# Minibinder design against a pyridoxamine 5'-phosphate oxidase family protein

The target is a pyridoxamine 5'-phosphate oxidase family protein from Dehalococcoidia bacterium.

Target sequence: MESNSQRDRPHMPEGYGVGDPQYGFEPVEWTWVVEQMSEARSYWIATNRADGPPHVVPVWGLWLNDQFHFFSDPDSLKDRNIRRDPRTVVHLESGDHVVILEGQMLFHRATAEIVSAYESKYGISFGGELEEVYTLEMSKVIAWTESDFPKTATRWQF

Starting binder: MEEVREKVRRIKEKYGDLVKVEERKEGIRIKLYDPEVDSVMMVLVRYDGKVYVAPIDPSPELEEILEDIMRELLS

Backbone model:
Amino acid sequence: MESNSQRDRPHMPEGYGVGDPQYGFEPVEWTWVVEQMSEARSYWIATNRADGPPHVVPVWGLWLNDQFHFFSDPDSLKDRNIRRDPRTVVHLESGDHVVILEGQMLFHRATAEIVSAYESKYGISFGGELEEVYTLEMSKVIAWTESDFPKTATRWQF
Amino acid sequence: MEEVREKVRRIKEKYGDLVKVEERKEGIRIKLYDPEVDSVMMVLVRYDGKVYVAPIDPSPELEEILEDIMRELLS
């Protein structure tokens, strides 16, 4: 993942640390992103309604091999939205430890590794009923800690 | 086998359109869907009595209903 990405600072308005000395950029590391995404139990997902307004709801999800996965039911609105327009945003619940993933959802047959990790994460066994999954093909990740925002704001482009 | 079907019938009677019931070869799948928050939770109760839960998109309201359903299925 990181070998094919460019890390830099998101655009920052003047006054948010303009003119900092050479010590004013302390980016979060990708390993911190992995930790936050792995530890979270719920995530927010934003999808596109047919008539344009966003749809935003929480989901269970899995961070595995530097990718975000989640299972969706075809009767749900978010699933219909993604099937029509796969562009999505996934982000953590917290405004203090922020990770925002942007990209497109890929629908595919779940591997045994994904199913096993998902069931292990949530302490469930669904008897083989988890057959297909969405995996986010990320184009951009933004992360920061609110307490140290000007220094920690970090972006990866893929 | 008939015990599982009878329990599921009672669940469907209690919750009506909040639950969708689908018979599978190995058991019965119960789907909970709340369109207000786009929440989905699923339960598979096998005819041998084993119960599996997949809270794909949980919500507090559906979790309470799920707890009641589990009490019925495991009673």

The structures and binding effects described here all come from predictions, not measurements.

## The binder's tyrosines and charged surface

In round 1, the binder's Tyr33Asn and Tyr52Gln replacements decrease its predicted affinity. In the starting design, Tyr33 rests against target Ser76, while Tyr52 covers target Ser125, Phe126 and Gly127. The variant cannot be placed reliably on the target, plausibly because small amides offer less packing surface than aromatic rings. The starting design remains the best design so far.

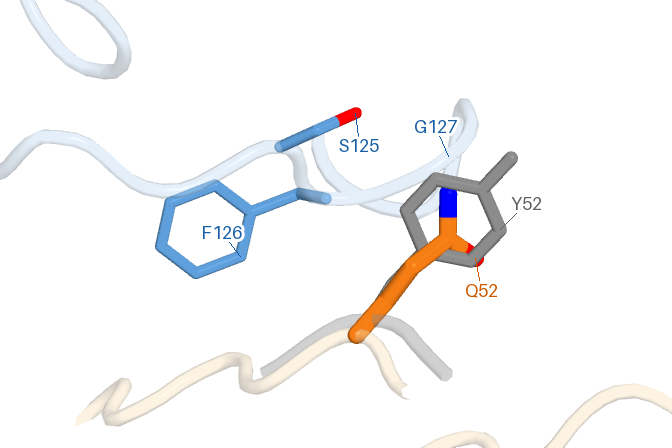
Binder Tyr52Gln is shown with target Ser125, Phe126 and Gly127, with the old side chain gray, the new one orange and target residues blue. Only one of the repeated predictions is pictured each time, with dashes for its possible hydrogen bonds; the description keeps to bonds found in a majority of the models.

Round 2 alters the binder by Glu26Lys and Arg46His, and its modelled grip stays about as it was. Removing Glu26 takes a negative charge away from target Glu129, but Lys26 finds no lasting partner. His46 grazes target Gly127, where the arginine had no stable contact, and binder Pro58 loses touch with target Trp60. Small gains and losses may cancel. Neither replacement is kept.

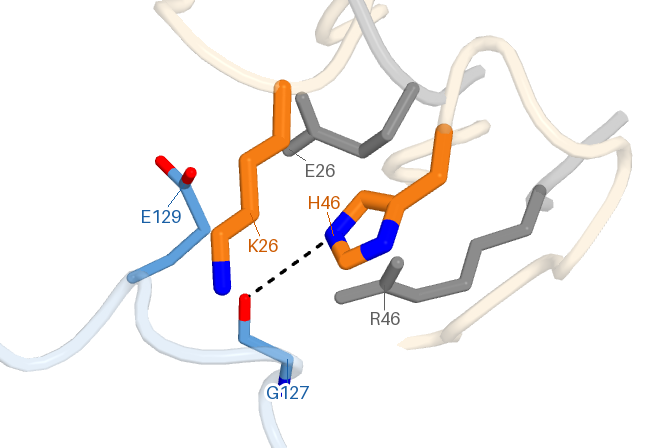
Binder Arg46His and Glu26Lys are shown with target Gly127 and Glu129.

The round 3 variant, Glu6Arg with Arg46His, is predicted to be roughly affinity-preserving. Position 6, in the binder's first helix, makes no persistent contact with either side chain. His46 again only brushes target Gly127, while binder Met42 stops packing against target Phe126. The starting design stays.

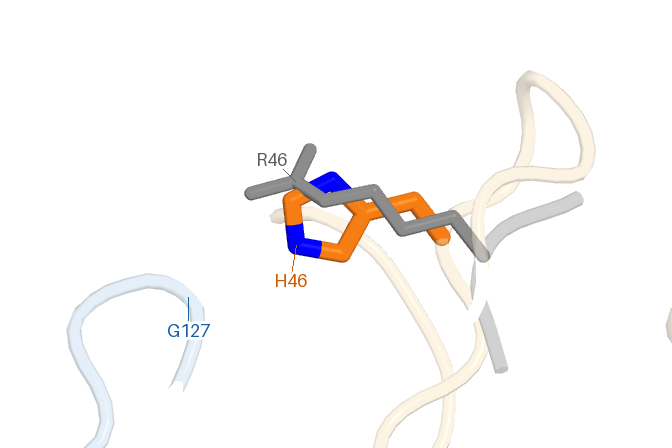
Binder Arg46His appears beside target Gly127.

From what the model says, Lys20Gly and Arg46Gln in round 4 likely have little effect on binding. Glycine removes the salt bridge from the binder's first strand to target Asp75, and Gln46, like the arginine, has no regular partner. The bridge therefore seems dispensable, perhaps because binder Lys31 also pairs with Asp75. The variant is not carried forward.

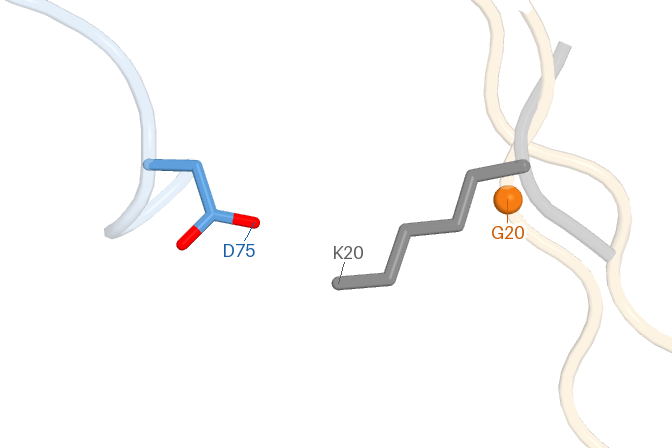
Binder Lys20Gly is drawn with target Asp75.

In round 5, Lys20His and Lys31Asn decrease the binder's computed affinity. Both lysines pair with target Asp75, and Lys31, on the second strand, also lies against target Asp73 and forms a salt bridge with it. Without them, no dependable binding position emerges. Since round 4 tolerates losing Lys20, the likelier cause is losing Lys31, or both positive charges at once, opposite this acidic loop.

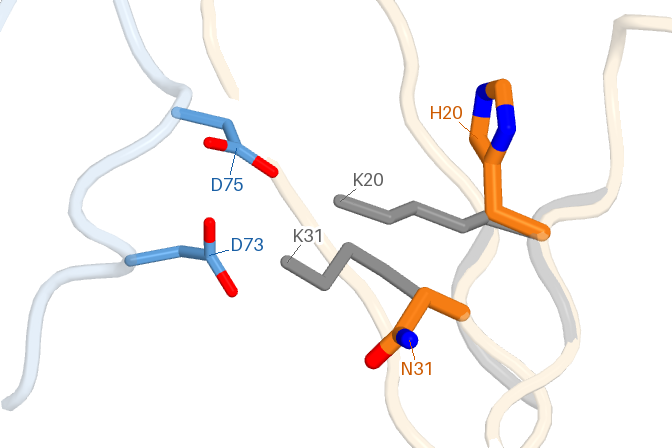
Binder Lys31Asn and Lys20His are overlaid on the earlier design's pose, with target Asp73 and Asp75.

Round 6 introduces Arg24Glu and Arg46Lys, loosening the binder's predicted grip. Arg24 forms a salt bridge with target Glu129, so glutamate would turn attraction into repulsion at a spot already close to binder Glu26. This is an inference, since the variant's placement is uncertain and Lys46 may also contribute.

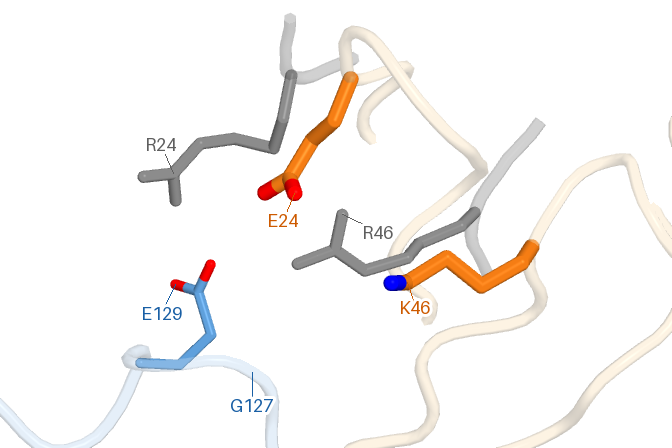
Binder Arg24Glu and Arg46Lys are shown with target Gly127 and Glu129.

## Around binder Val37 and Val40

The round 7 variant, Val37Ile with Arg46Lys, is predicted to be affinity-lowering. Val37, in a binder loop, only skims target Val57, and Arg46 has no stable contact, yet these mild replacements leave the complex poorly defined. The contacts do not explain why. Arg46Lys is shared with round 6 but is not tested alone.

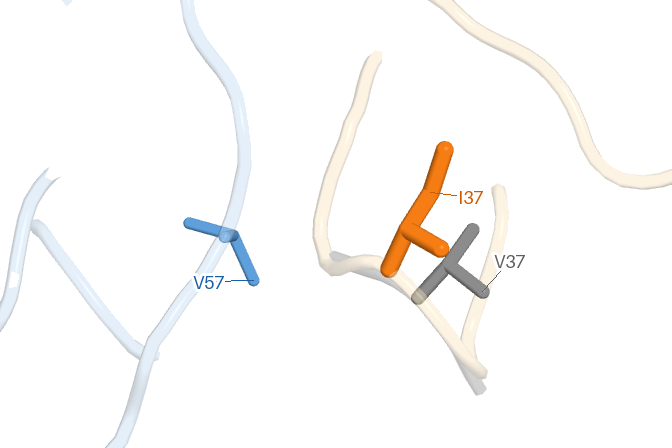
Binder Val37Ile appears beside target Val57.

According to the model, Glu26Pro and Val40Arg in round 8 likely diminish binding. Val40, on the binder's third strand, sits against target Asp73. Arginine could in principle pair with that acid, but no convincing bound arrangement appears. It may be too long for the space, or proline may distort the binder loop near target Glu129.

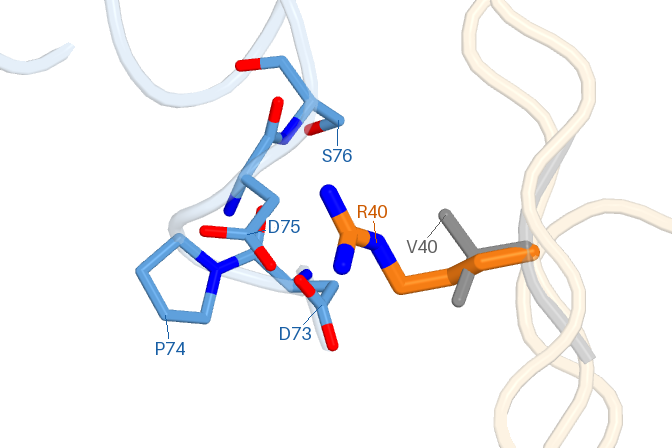
Binder Val40Arg is overlaid on the earlier design's pose, with target Asp73, Pro74, Asp75 and Ser76.

In round 9, Val37Met and Val40Tyr reduce the binder's expected affinity. Larger side chains replace the valines facing target Val57 and Asp73, and the binder's position becomes uncertain. Together with round 8, this suggests limited room at position 40, although a second replacement clouds each comparison.

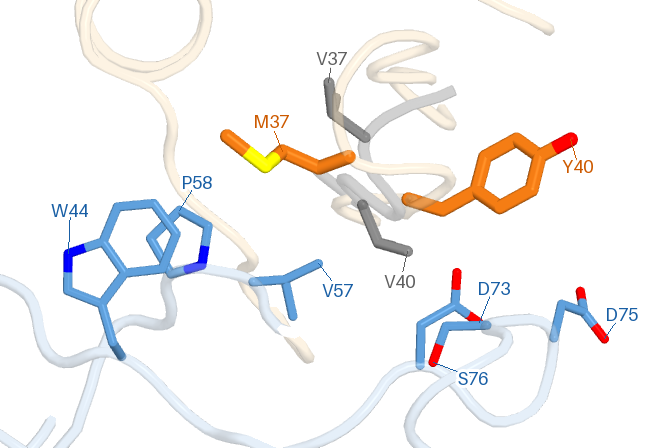
Binder Val40Tyr and Val37Met are drawn with target Trp44, Val57, Pro58, Asp73, Asp75 and Ser76.

## Across the binder's sheet

Round 10 alters the binder by Tyr33Thr and Tyr52Thr, and its modelled grip loosens. Threonine suits a strand, but probably cannot reach as the rings do to target Ser76 and the Ser125 to Gly127 stretch. As in round 1, no reliable complex results, and the two tyrosines' contributions cannot be separated. The starting design is still the best design so far.

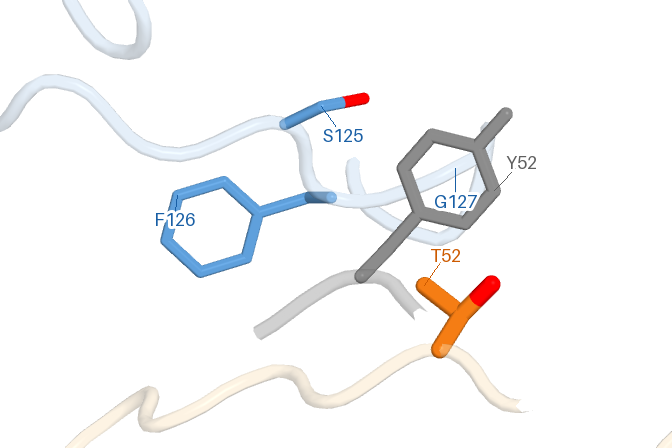
Binder Tyr52Thr is shown with target Ser125, Phe126 and Gly127.

The round 11 variant, Arg29Glu, Asp38Tyr and Ala54Asp, is computed to be affinity-lowering. Binder Asp38 nestles against target His55, Ser76 and Leu77, hydrogen-bonds to the backbone of Leu77 and Lys78, and forms a salt bridge with Lys78. A bulky, neutral tyrosine is unlikely to reproduce that fit. The other replacements reverse a charge paired with target Glu129 and put an acid against target Phe126. Any of these could explain the lack of a well-defined complex.

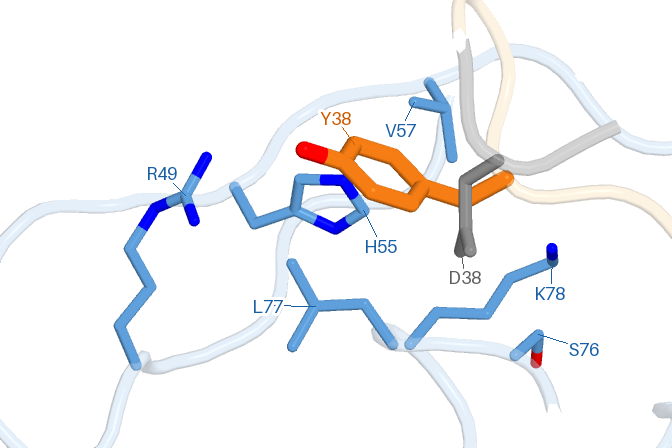
Binder Asp38Tyr is overlaid on the earlier design's pose, with target Arg49, His55, Val57, Ser76, Leu77 and Lys78.

The model indicates that Asp38Glu, Met42Tyr and Pro55Gly in round 12 likely weaken binding. Glutamate keeps the charge, but its extra length may misalign the hydrogen bonds to target Leu77 and Lys78. Tyr42 brings a rigid ring where flexible methionine meets target Phe126, and Gly55 removes the proline ring lying against target Trp60 and Ile124. With no trustworthy placement, the cause cannot be narrowed down.

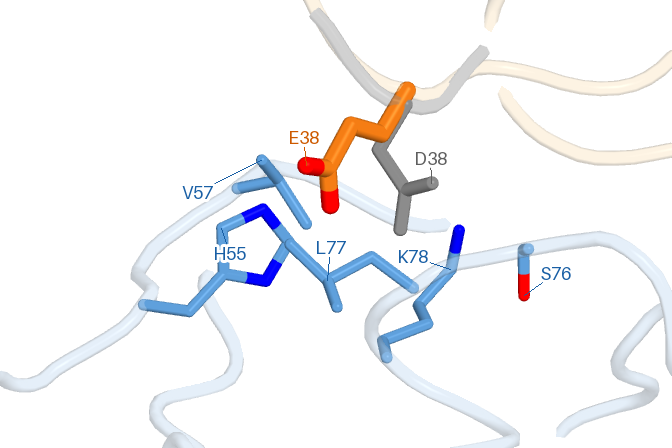
Binder Asp38Glu is overlaid on the earlier design's pose, with target His55, Val57, Ser76, Leu77 and Lys78.

In round 13, Lys31Arg, Asp38Asn and Tyr52His decrease the binder's predicted affinity. Asparagine has about the size of aspartate but cannot form the salt bridge to target Lys78. The group facing target Asp73 and Asp75 also grows, and the ring over target Phe126 shrinks. The bound geometry is unresolved, and the lost charge is only one candidate explanation.

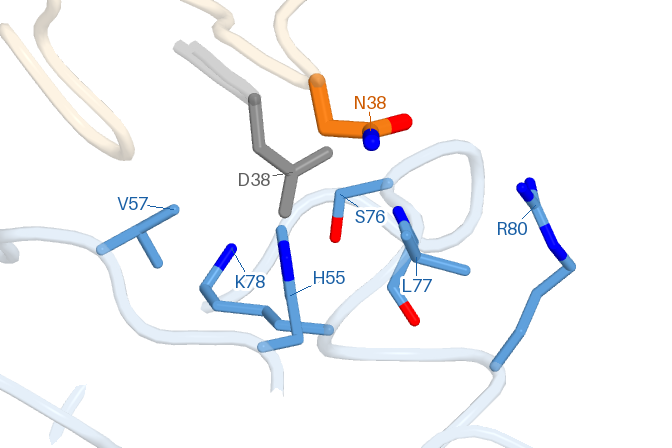
Binder Asp38Asn appears with target His55, Val57, Ser76, Leu77, Lys78 and Arg80.

Round 14 brings Lys31Arg and Tyr52Lys, which loosen the binder's computed grip. Arginine stays positive opposite target Asp73 and Asp75, but its broader tip may fit less well. Lys52 gives up the aromatic face that covers target Ser125 to Gly127. Either could account for the variant's doubtful placement, and the starting design is retained.

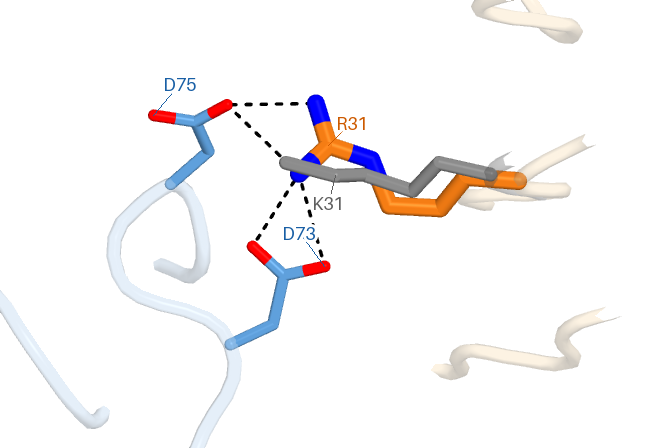
Binder Lys31Arg is shown with target Asp73 and Asp75.

The round 15 variant, Arg29Ser with Lys31His, is modelled as affinity-lowering. These second-strand positions supply salt bridges, Arg29 to target Glu129 and Lys31 to target Asp73 and Asp75. Serine and mostly neutral histidine are poor substitutes for long, positive side chains, which may be why the binder finds no clear seat.

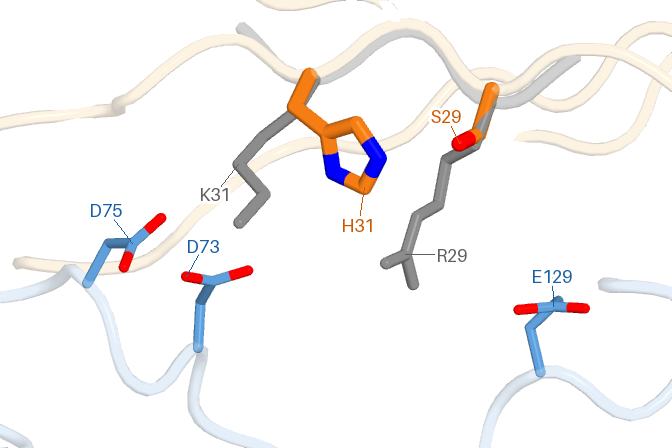
Binder Lys31His and Arg29Ser are overlaid on the earlier design's pose, with target Asp73, Asp75 and Glu129.

## The target's Phe126 and Trp60 loops

From what the model says, Leu44Ile and Pro55Gly in round 16 likely enhance binding by a large margin. Binder Leu44 lay against target Glu129, whereas Ile44 meets target Phe126, a more natural partner for a hydrophobic side chain. Gly55 retains only a light touch on target Trp60, without the proline's contact with target Ile124.

The whole binder shifts. Its Arg24 and Glu26 now rest against target Glu129 and Gly127 respectively, and its Lys25 backbone hydrogen-bonds to Glu129. In exchange, binder Arg29 and Lys31 lose their salt bridges to target Glu129 and Asp75 respectively, and binder Tyr52 leaves Phe126. A more flexible loop and a strand-favoring isoleucine may together permit a better fit. Neither is isolated, and round 12 shows that Pro55Gly does not guarantee a gain. This variant becomes the best design so far.

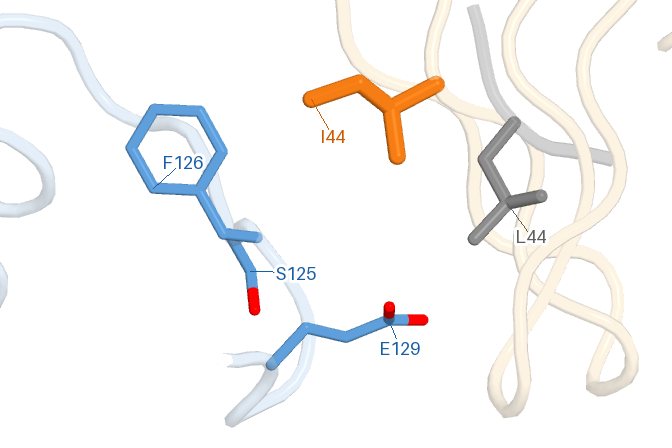
Binder Leu44Ile is drawn with target Ser125, Phe126 and Glu129.

Round 17 alters that design by Glu26Lys, Arg46His and Ile56Pro, tightening its predicted grip. Pro56 lies against target Pro58, Val59 and Trp60, as Ile56 does after the shift, and the binder's Gly55 backbone gains a hydrogen bond to Trp60. Proline may hold the loop in a shape that favors this bond.

Binder Arg46 had come to hydrogen-bond with target Ser125 and touch Gly127, whereas His46 packs against Ser125 and bonds to its backbone. Lys26 only brushes target Gly127 and Glu129, giving up the packing and backbone hydrogen bond of Glu26, and binder Asp38 loses its contact with target Ser76. Glu26Lys and Arg46His make little difference in round 2, which points toward Ile56Pro, but the binder has since moved, so the credit is uncertain. All three are carried forward.

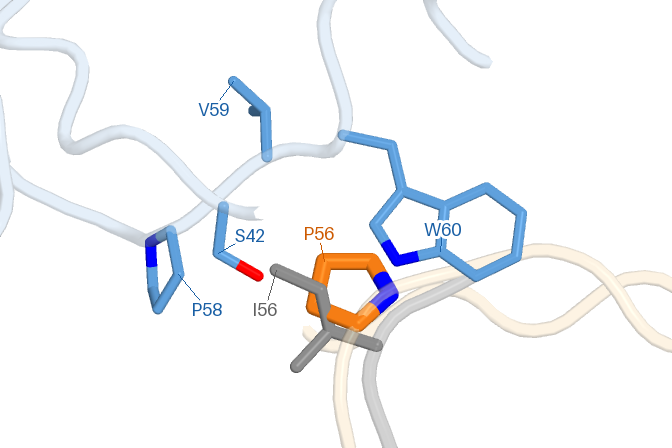
Binder Ile56Pro is shown with target Ser42, Pro58, Val59 and Trp60.

## Around target Ser76, Leu77 and Lys78

The round 18 variant, Lys25Glu, Tyr33Arg and Pro56Gly, is predicted to be strongly affinity-lowering. In the best design so far, Tyr33 leans on target Ser76 and hydrogen-bonds to the Leu77 backbone, a fit that arginine may not reproduce. Glu25 puts an acid where the binder's backbone bonds to target Glu129, and Gly56 removes the ring against target Pro58, Val59 and Trp60. No credible bound arrangement remains, and the variant is dropped.

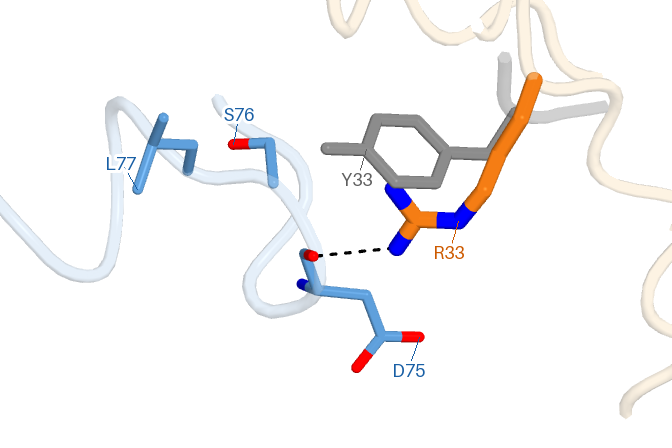
Binder Tyr33Arg appears with target Asp75, Ser76 and Leu77.

According to the model, Asp38Leu, Met42Val and Ala54Leu in round 19 likely diminish binding greatly. Leu38 cannot supply the aspartate side chain's hydrogen bonds to target His55, Leu77 and Lys78, or its salt bridge. Leu54 may crowd target Trp60, against which the alanine now fits, while Val42 replaces a methionine that only grazes target Phe126. The variant has no reliable placement to check these ideas against, and it is not kept.

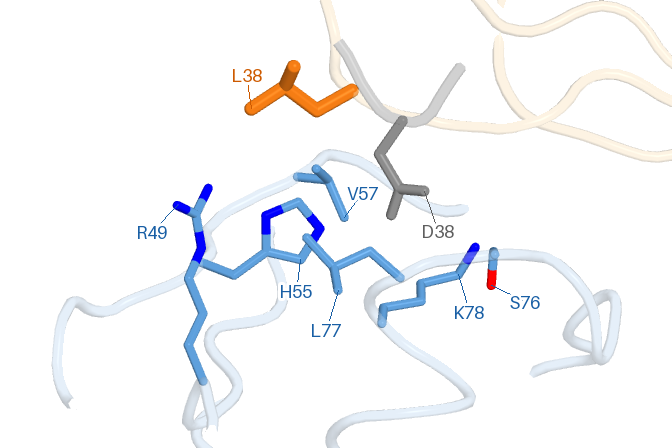
Binder Asp38Leu is drawn with target Arg49, His55, Val57, Ser76, Leu77 and Lys78.

## The interface as a whole

The best design overall comes from round 17 and carries Glu26Lys, Leu44Ile, Arg46His, Pro55Gly and Ile56Pro. It is predicted to bind far better than the starting design, with a confidently modelled interface.

Final binder: MEEVREKVRRIKEKYGDLVKVEERKKGIRIKLYDPEVDSVMMVIVHYDGKVYVAGPDPSPELEEILEDIMRELLS

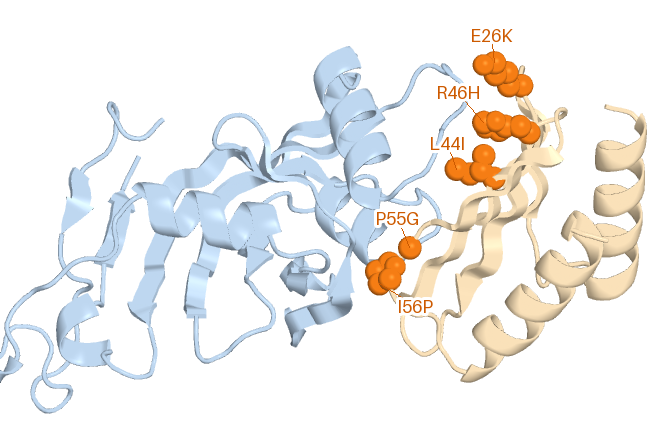
The whole final complex is shown with the target pale blue, the binder pale orange and the side chains that differ from the start as orange spheres.

The predictions favor a short acid at binder position 38, where aspartate engages target His55 and the helical Leu77 and Lys78. Nearby, they favor binder Tyr33 against target Ser76, and compact Val40 and positive Lys31 against target Asp73. Binder Lys20 pairs with target Asp75 but appears dispensable in the starting design.

Along the target loop from Ile124 to Glu131, the favored binder offers hydrophobic Ile44 to Phe126, the rings of His46 and Tyr52 to Ser125, and Arg24 and Arg29 to Glu129 and Glu131 respectively. At target Trp60, it presents small Ala54, the backbone of Gly55 and the ring of Pro56.

The predictions disfavor variants that replace binder Asp38 or Lys31, enlarge positions 40 or 54, give up the tyrosines at 33 and 52, or add acids facing target Glu129. Every round combines replacements, so these preferences for individual positions remain inferences.